# An antibody Fv against small ubiquitin-related modifier

The target was small ubiquitin-related modifier from Chlorophyta: MGENKPETKQEQKGGETINIKVKDQDSNEVHFRVKTTTKFDKIMSAFCEKRGIDKQLTRFIFDGHRLRPDQTPQEVDMEEGDSIDMMLEQVGGSFKL

The starting Fv, with heavy (HC) and light (LC) chains each numbered sequentially: VH: EVQLVQSGAEVKKPGASVKVSCKASGYNINDYFMHWVRQAPGQGLEWIGYILAELEYTTYRRKFQGRVTMTADTSTSTVYMELSSLRSEDTAVYYCARKGSNSYYLDYWGQGTLVTVSS VL: DVQVTQSPSSLSASVGDRVTITCRSSQSNPYVPANKLLSWYLHKPGKAPQLLIYEGSNRASGVPDRFSGSGSGTDFTLTISSLQPEDFATYYCQQYYIGTYTFGQGTKVEIK

This is the structural model for those sequences.
């Protein structure tokens, strides 16, 4: 008789904390250890403050989709070691993709 | 009303450490970066670094890297700055200051904490 | 690090005078317009610094309209149109550059 109780071993990286990376177009990386319920707004703000970038001029891409500030790693199925790409929007200067 | 209230003055010997507290009220410390700035006697304002409390995400000016540690206790709405291996040149008034939302300026400041390092 | 230089380092003026303080930085941030990165503070002995001007030209809450900020690029100016006795203080500009915050050396304004 198999186990059909709360001792499931099927939970992968579903713990409450994961390590993720944010990278810009120049290959600069910042690493974050965050709860899977942490809103991306905090992660985006920390990255932009460190890198000297106006957050309003950025977009953050994961798995082909632009992340919204109110989303969380859990909502977009991020796992341990996953990477987010930050790209600049054009504002009176160079435009990077 | 936003208020930042800091711990009292301290006198330390060279080689010791000091931990200054900054208690915030009137807002949620998880929503704003907290900065630390100091002023040595006869000198101007000198930026030390910042913390974002929710992530304990920190950045320090290079000259303080390795000697400064910033932490936060969200349950008491308090941010701490610890400076180690103190030298007489670290004698200063230490201020906490909140960064404005989506900005690059410090809108509210604590009253300051005098740290005296005497040889 | 970026250098932020104020001029003059000190001045003495009478009540009612127009006072001008300049702030020059050695570089501007490549990703953010320079005016968004420049702020001015007032500091009196024994008191906390106080934000006067943010983002180059905006007065902070409660700051009298005799204080104005202007400038662009690497050159910014704080003007006090009619100096009052309570304006005796040291004034600092501050710039952000790629993760760091740098203050000018300060300008001490003394009232005769």
């Amino acid at each position: 008789m198999g186990e059909n109780k709360p001792e499931t071993k099927q939970e992968q990286k579903g713990g409450e904390t994961i390590n993720i990376k944010v990278k810009d177009q120049d290959s600069n990386e910042v690493h974050f250890r965050v709860k899977t319920t942490t809103k991306f707004d905090k992660i985006m703000s920390a990255f932009c403050e460190k890198r000297g970038i106006d957050k309003q001029l950025t977009r953050f891409i994961f798995d082909g989709h632009r992340l919204r500030p109110d989303q969380t790693p859990q909502e977009v199925d991020m796992e341990e070691g996953d990477s987010i790409d930050m790209m600049l929007e054009q504002v009176g200067g160079s435009f990077k993709l | 009303e936003v208020q930042l209230v800091q711990s009292g003055a301290e006198v330390k010997k060279p080689g010791a450490s000091v931990k200054v507290s900054c208690k915030a009220s009137g807002y949620n410390i998880n929503d704003y970066f907290m900065h630390w700035v100091r002023q040595a006697p006869g000198q101007g304002l000198e930026w030390i670094g910042y913390i974002l409390a929710e992530l304990e995400y920190t950045t320090y000016r290079r000259k303080f890297q390795g000697r400064v540690t910033m932490t936060a206790d969200t349950s008491t709405s308090t941010v701490y700055m610890e400076l180690s291996s103190l030298r007489s040149e670290d004698t200063a008034v230490y201020y906490c200051a909140r960064k404005g939302s989506n900005s690059y300026y410090l809108d509210y400041w604590g009253q300051g904490t005098l740290v005296t390092v005497s040889s | 690090d970026v250098q932020v230089t104020q001029s003059p380092s000190s001045l003495s003026a009478s009540v009612g005078d127009r006072v001008t303080i300049t702030c020059r930085s050695s570089q501007s941030n490549p990703y953010v317009p320079a005016n968004k990165l420049l702020s001015w503070y007032l500091h009196k002995p024994g008191k906390a610094p106080q934000l006067l001007i943010y983002e180059g030209s905006n007065r902070a809450s409660g700051v009298p309209d005799r204080f104005s900020g202007s400038g662009s690029g690497t050159d910014f100016t704080l003007t006090i149109s009619s100096l009052q006795p309570e304006d005796f203080a040291t004034y600092y500009c501050q710039q952000y550059y790629i993760g760091t915050y740098t203050f000018g050396q300060g300008t001490k304004v003394e009232i005769k």

All structures and binding outcomes described here were predicted by computation, and none has been measured.

## CDR-H3, CDR-L3 and the target helix

The first candidate carried HC S101L, at a CDR-H3 serine that made no lasting contact with the target. After this substitution, the binder showed a predicted gain in affinity over the starting design. HC Leu101 lay against target Lys42 and Ser45, and HC Asn102 gained a hydrogen bond to target Lys55, although HC Phe33 and HC Lys99 lost some packing. The larger, nonpolar side chain probably covered helix surface that serine could not reach. This candidate became the parent sequence.

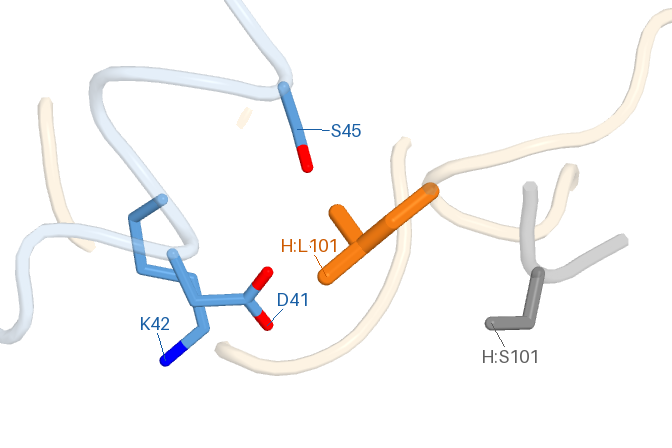
HC S101L near target Asp41, Lys42 and Ser45, with the old binder laid onto the new pose, the old side chain gray, the new one orange and target residues blue. Only one of the repeated predictions is pictured each time, with dashes for its possible hydrogen bonds; the description keeps to bonds found in a majority of the models.

LC Y101H replaced a CDR-L3 tyrosine that both packed against target Glu49 and hydrogen-bonded to it. The substitution left the Fv a weaker binder in the prediction and was set aside. LC His101 kept a hydrogen bond but lost the packing, and contacts gained elsewhere on the light chain did not compensate. The larger tyrosine ring therefore seemed to contribute more than a polar partner for the carboxylate.

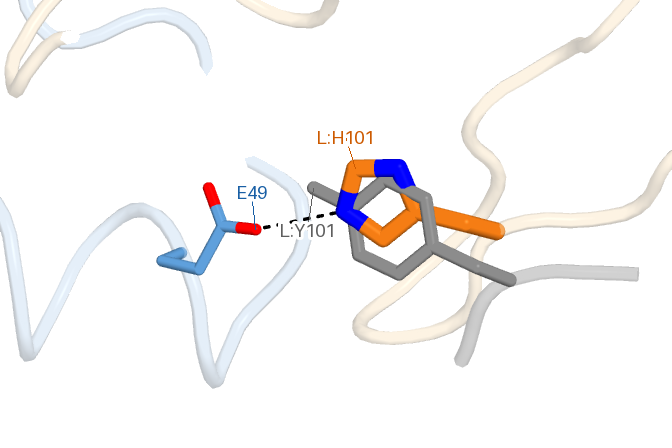
LC Y101H beside target Glu49.

HC N102D changed the CDR-H3 asparagine that hydrogen-bonded to target Lys55. Introducing it increased the predicted affinity. HC Asp102 formed a salt bridge with that lysine, packed against it and hydrogen-bonded to target Ser45. Aspartate adds a charge with almost no change in size, and the new pairing apparently outweighed the closeness of a like charge on target Asp41. The substitution joined the parent sequence.

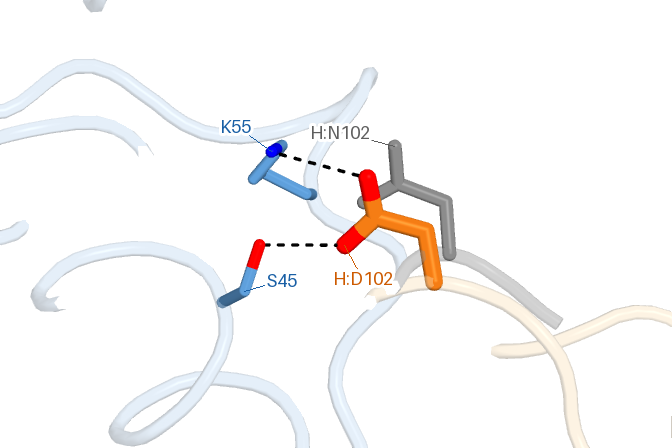
HC N102D with target Ser45 and Lys55.

## Around target Lys42 and Lys50

HC D31L exchanged a CDR-H1 aspartate, salt-bridged to target Lys42, for leucine. After this change, the binder showed a large loss in predicted affinity, and the parent sequence was retained. The complex could not be modelled with confidence, so the leucine's contacts were unknown. Removal of a charged partner for the lysine was a plausible cause.

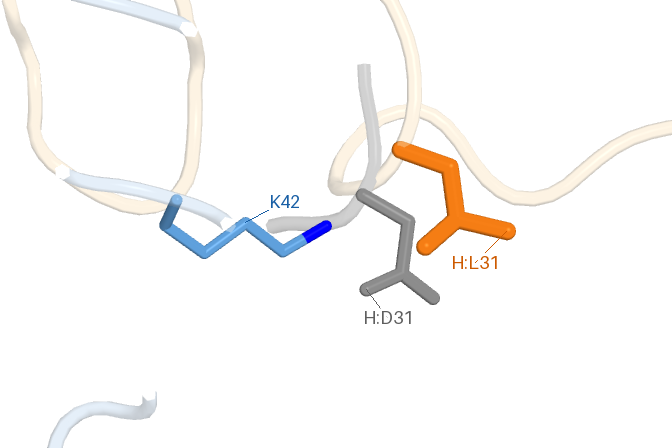
HC D31L with target Lys42.

LC G99Y placed tyrosine at a CDR-L3 glycine that only grazed target Glu49 and Lys50. It left the Fv a much weaker binder by prediction and was dropped. LC Tyr99 packed against target Lys50, while LC Tyr31 lost its contact with target Leu88. These small changes hardly explained so large an effect. The loop may have depended on the compactness or backbone freedom of glycine.

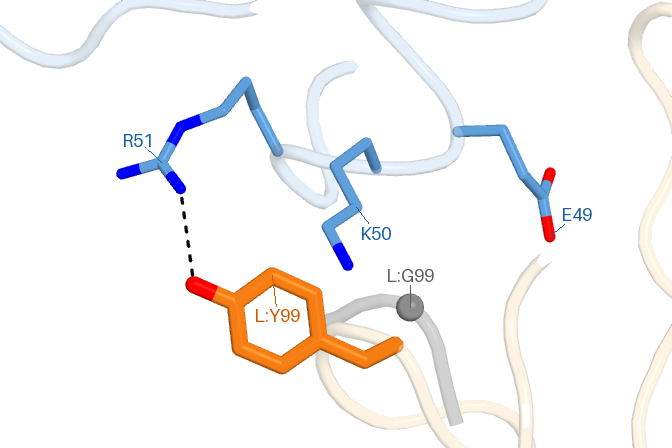
LC G99Y with target Glu49, Lys50 and Arg51.

## CDR-H3 opposite target Ser45

HC L101Q put a polar amide in place of the leucine, which in the current parent sequence rested on target Ser45. Introducing it sharply decreased the computed affinity, so leucine stayed. HC Gln101 found no stable contact, and neighbouring HC Asp102 lost its hydrogen bond to target Ser45 and its packing against target Lys55. Glutamine is about as large as leucine, which suggested that nonpolar character or shape mattered as well as reach.

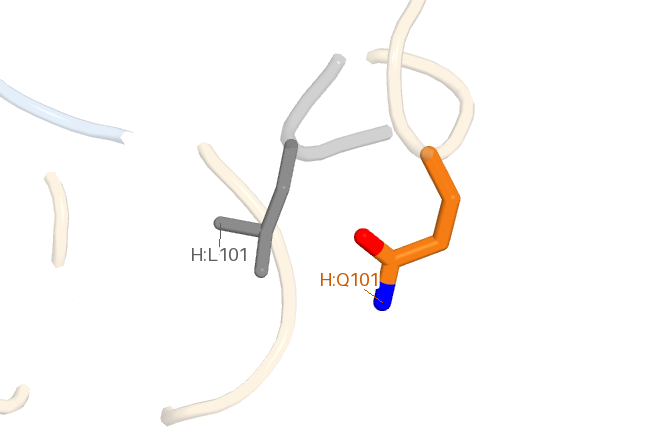
HC L101Q, with the old binder superposed on the new pose.

HC L101S replaced the same leucine, and its contact with target Ser45, with the original serine. After this reversion, the binder showed a large predicted loss in affinity relative to the parent sequence, which was kept. HC Ser101 did not engage the target, HC Asp102 again lost its hydrogen bond to target Ser45, and HC Lys99 traded a salt bridge with target Glu49 for simple packing. Both polar replacements thus suggested that leucine helped to position the adjacent aspartate.

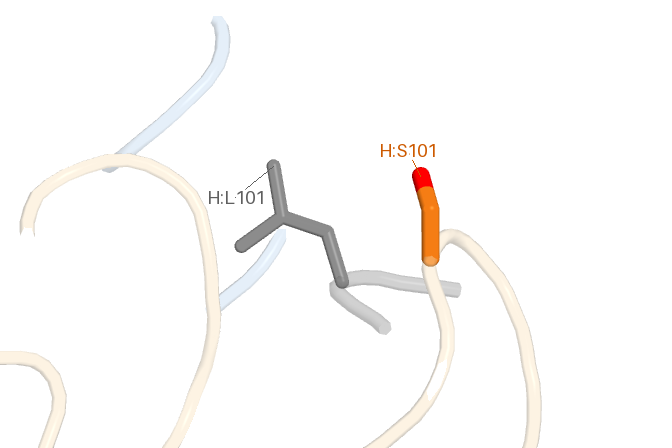
HC L101S, with the old binder superposed on the new pose.

## CDR-L1 and CDR-H2

LC L38F enlarged a CDR-L1 leucine that had no consistent contact with the target. It left the Fv an about equally good binder in the model and was not adopted. LC Phe38 also stayed clear of the target. LC Asn29 and LC Tyr31 gained hydrogen bonds to the target backbone, but without evident benefit.

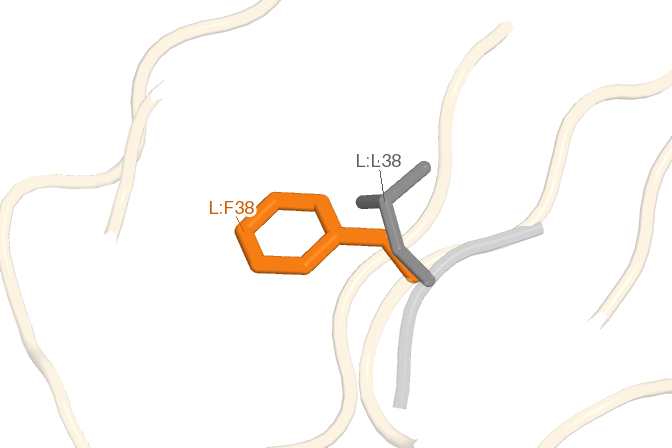
The site of LC L38F.

HC Y57F removed the hydroxyl from a CDR-H2 tyrosine nestled against target Val30, Phe32, Ala46 and Lys50, where strand meets helix. Introducing it increased the predicted affinity, and it entered the parent sequence. HC Phe57 kept the same partners and HC Thr59 gained a hydrogen bond to target Lys50, while LC Lys36 lost a salt bridge with target Asp54. This largely nonpolar patch may have preferred a ring with no hydroxyl to strip of water, although the contacts alone did not establish that.

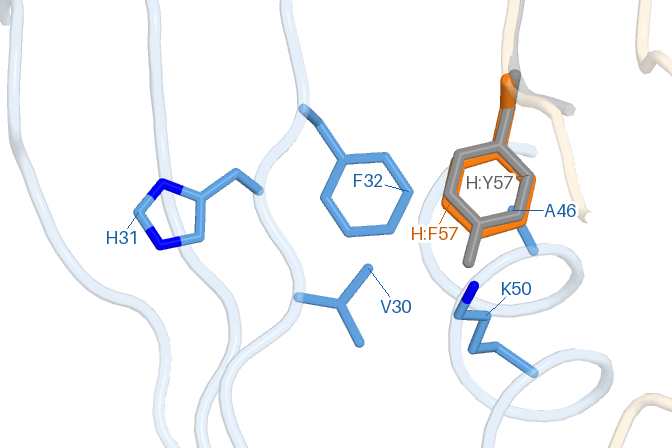
HC Y57F among target Val30, His31, Phe32, Ala46 and Lys50.

## The heavy chain beside the helix lysines

HC N30R altered a CDR-H1 asparagine whose backbone hydrogen-bonded to target Lys42. After the substitution, the binder showed a loss in modelled affinity, and asparagine was retained. HC Arg30 made only glancing contact with the lysine, and the hydrogen bond was gone. A positive side chain so near another positive charge probably disturbed the backbone interaction.

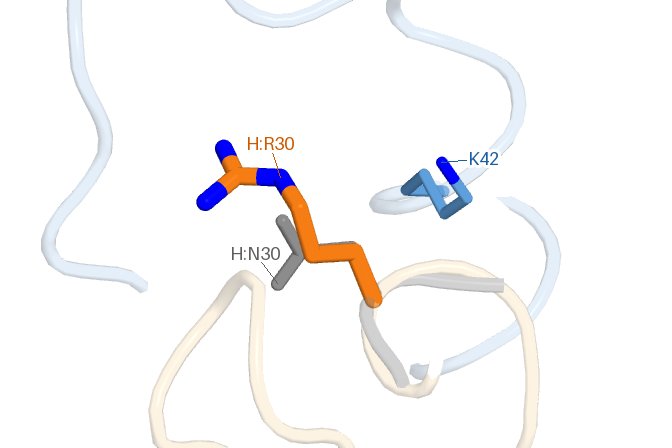
HC N30R with target Lys42.

HC D31W put tryptophan in place of the aspartate that paired with target Lys42. It left the Fv a far weaker predicted binder and was discarded. HC Trp31 scarcely reached the lysine, and HC Asp102 lost both its hydrogen bond to target Ser45 and its salt bridge with target Lys55. An aliphatic and an aromatic replacement had now fared similarly, pointing to the negative charge as the likely requirement.

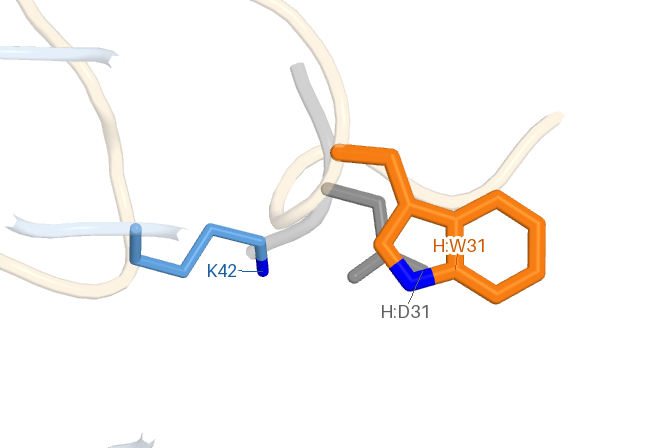
HC D31W with target Lys42.

HC E54D shortened a CDR-H2 glutamate that also formed a salt bridge with target Lys42. Introducing it left the predicted affinity essentially unchanged, and glutamate remained. HC Asp54 preserved the bridge and, along with HC Leu52, packed against the lysine, while HC Leu55 lost contact with target Ile43. With the charge conserved, either length seemed acceptable.

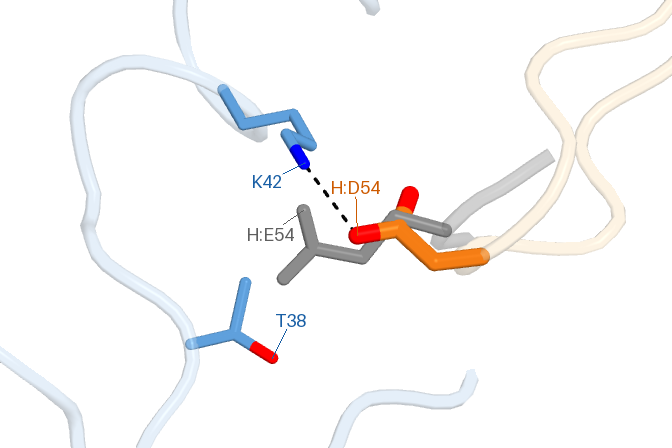
HC E54D with target Thr38 and Lys42.

HC T58Y replaced a CDR-H2 threonine that only brushed target Lys50. After this substitution, the binder showed approximate parity in computed affinity with the parent sequence, which stayed as it was. HC Tyr58 touched the lysine just as lightly, so the added ring presumably lay outside the interface.

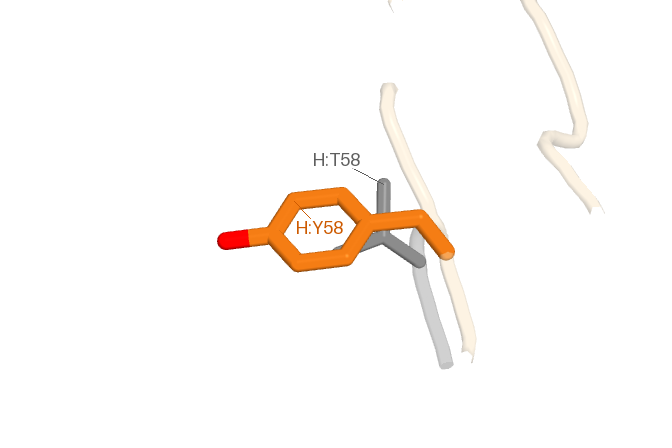
The site of HC T58Y.

## Around the target loop from Gly52 to Asp54

LC Y96F removed the hydroxyl from a CDR-L3 tyrosine that hydrogen-bonded to the backbone of target Glu49 and Gly52 and lay against the glycine. It left the Fv a comparably good binder by prediction and was not carried forward. LC Phe96 lost the hydrogen bonds but packed against both residues, while LC Tyr31 gained a backbone hydrogen bond and LC Lys36 a salt bridge, each with target Asp54. Gains and losses may have cancelled.

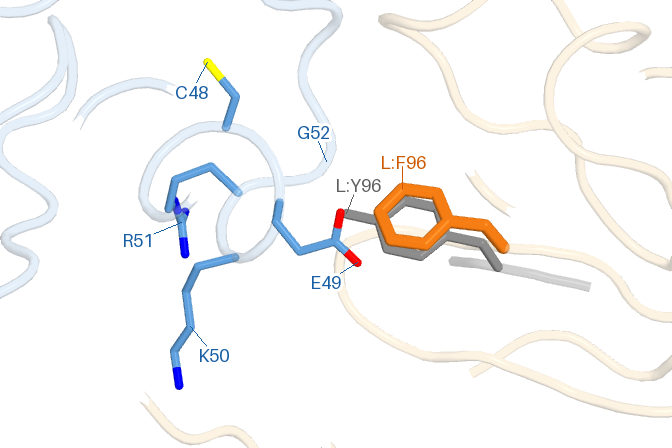
LC Y96F with target Cys48, Glu49, Lys50, Arg51 and Gly52.

LC Y31N substituted a small amide for the CDR-L1 ring that leaned on target Leu88. Introducing it left the expected affinity about the same, and tyrosine was kept. LC Asn31 merely skimmed target Gly52, Ile53 and Asp54. The lost contact with the leucine had apparently contributed little.

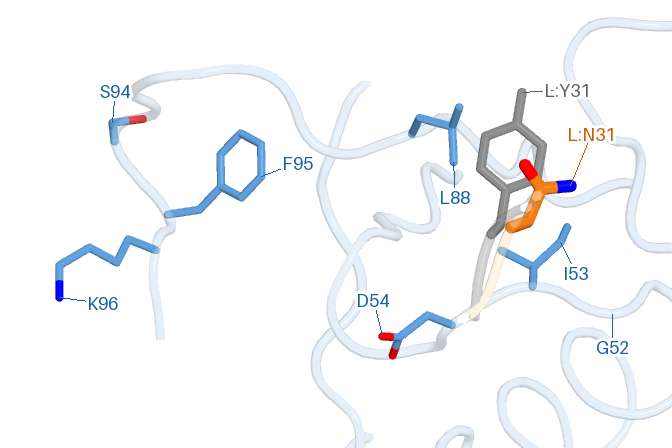
LC Y31N with target residues including Gly52, Ile53, Asp54 and Leu88.

HC Y104W enlarged a CDR-H3 tyrosine in marginal contact with target Glu49 and Ile53. After the change, the binder showed near parity in predicted affinity, and the parent sequence stood. HC Trp104 hydrogen-bonded to target Glu49. That carboxylate already had partners in HC Lys99 and LC Tyr101, which may explain why another added little.

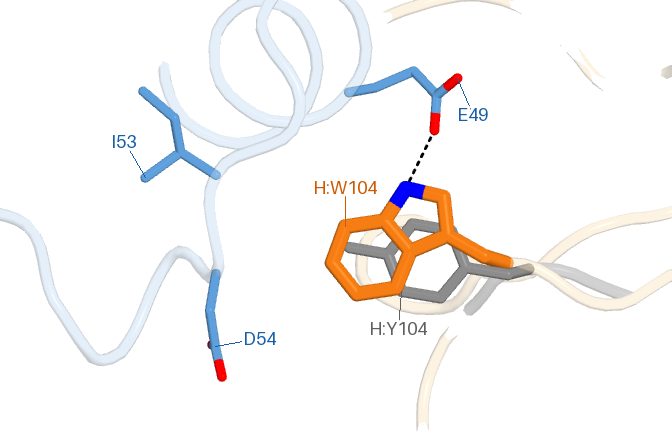
HC Y104W with target Glu49, Ile53 and Asp54.

## CDR-H2 over the helix face

HC L52W placed tryptophan at a CDR-H2 leucine that lightly touched target Lys42 and Ala46. It left the Fv a much weaker binder in the prediction and was rejected. HC Trp52 packed against target Lys42, Ser45 and Ala46, but HC Asn30 lost its backbone hydrogen bond to that lysine and HC Leu55 lost contact with target Ile43. The bulky ring probably made its contacts by displacing more useful ones.

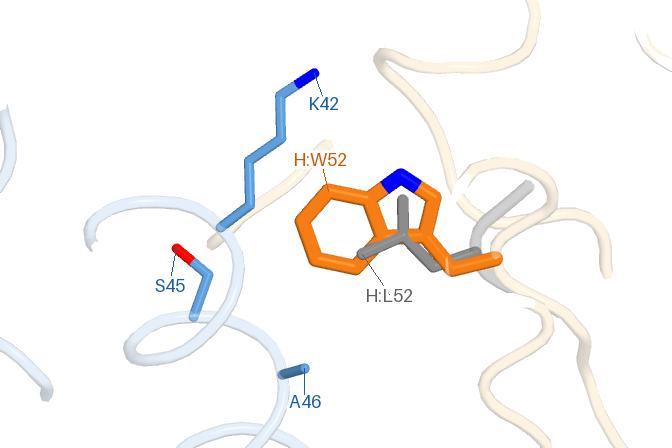
HC L52W with target Lys42, Ser45 and Ala46.

## The interface as a whole

The best design combined HC S101L, HC N102D and HC Y57F. Its interface was modelled with confidence, and it was predicted to bind far better than the starting Fv.

Its sequence was: VH: EVQLVQSGAEVKKPGASVKVSCKASGYNINDYFMHWVRQAPGQGLEWIGYILAELEFTTYRRKFQGRVTMTADTSTSTVYMELSSLRSEDTAVYYCARKGLDSYYLDYWGQGTLVTVSS VL: DVQVTQSPSSLSASVGDRVTITCRSSQSNPYVPANKLLSWYLHKPGKAPQLLIYEGSNRASGVPDRFSGSGSGTDFTLTISSLQPEDFATYYCQQYYIGTYTFGQGTKVEIK

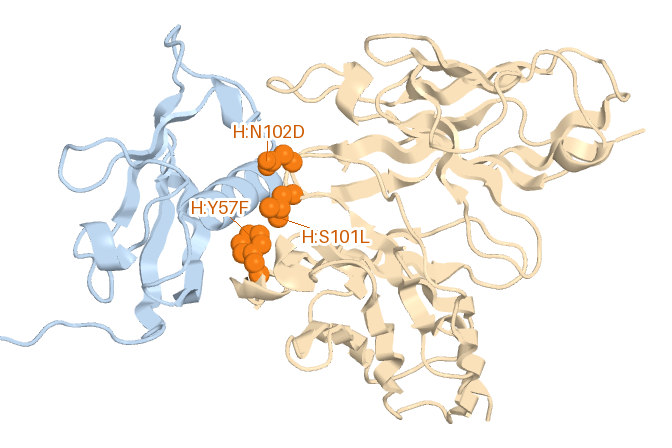
The whole final complex, with the target pale blue, the binder pale orange and the side chains that differ from the start as orange spheres.

The predictions favored a binder that met the target's Lys42 and Lys55 with acidic side chains. Target Lys42 was served by HC Asp31, by either acid at HC position 54 and by the backbone of HC Asn30, while target Lys55 paired with HC Asp102. They also favored nonpolar side chains at two sites: HC Leu101 against the helix near target Lys42 and Ser45, and HC Phe57 on the patch formed by target Val30, Phe32, Ala46 and Lys50. At target Glu49 they preferred LC Tyr101, which supplied packing as well as a hydrogen bond, to histidine.

The changes they disfavored were hydrophobic replacements for HC Asp31, a positive charge at HC position 30, polar replacements for HC Leu101, and large rings in place of HC Leu52 or LC Gly99. The substitutions tried at LC positions 31, 38 and 96 and HC positions 58 and 104 made little difference. Extra contacts alone did not ensure a predicted gain, and the favored substitutions were those that matched the charge or nonpolar character of the surface opposite.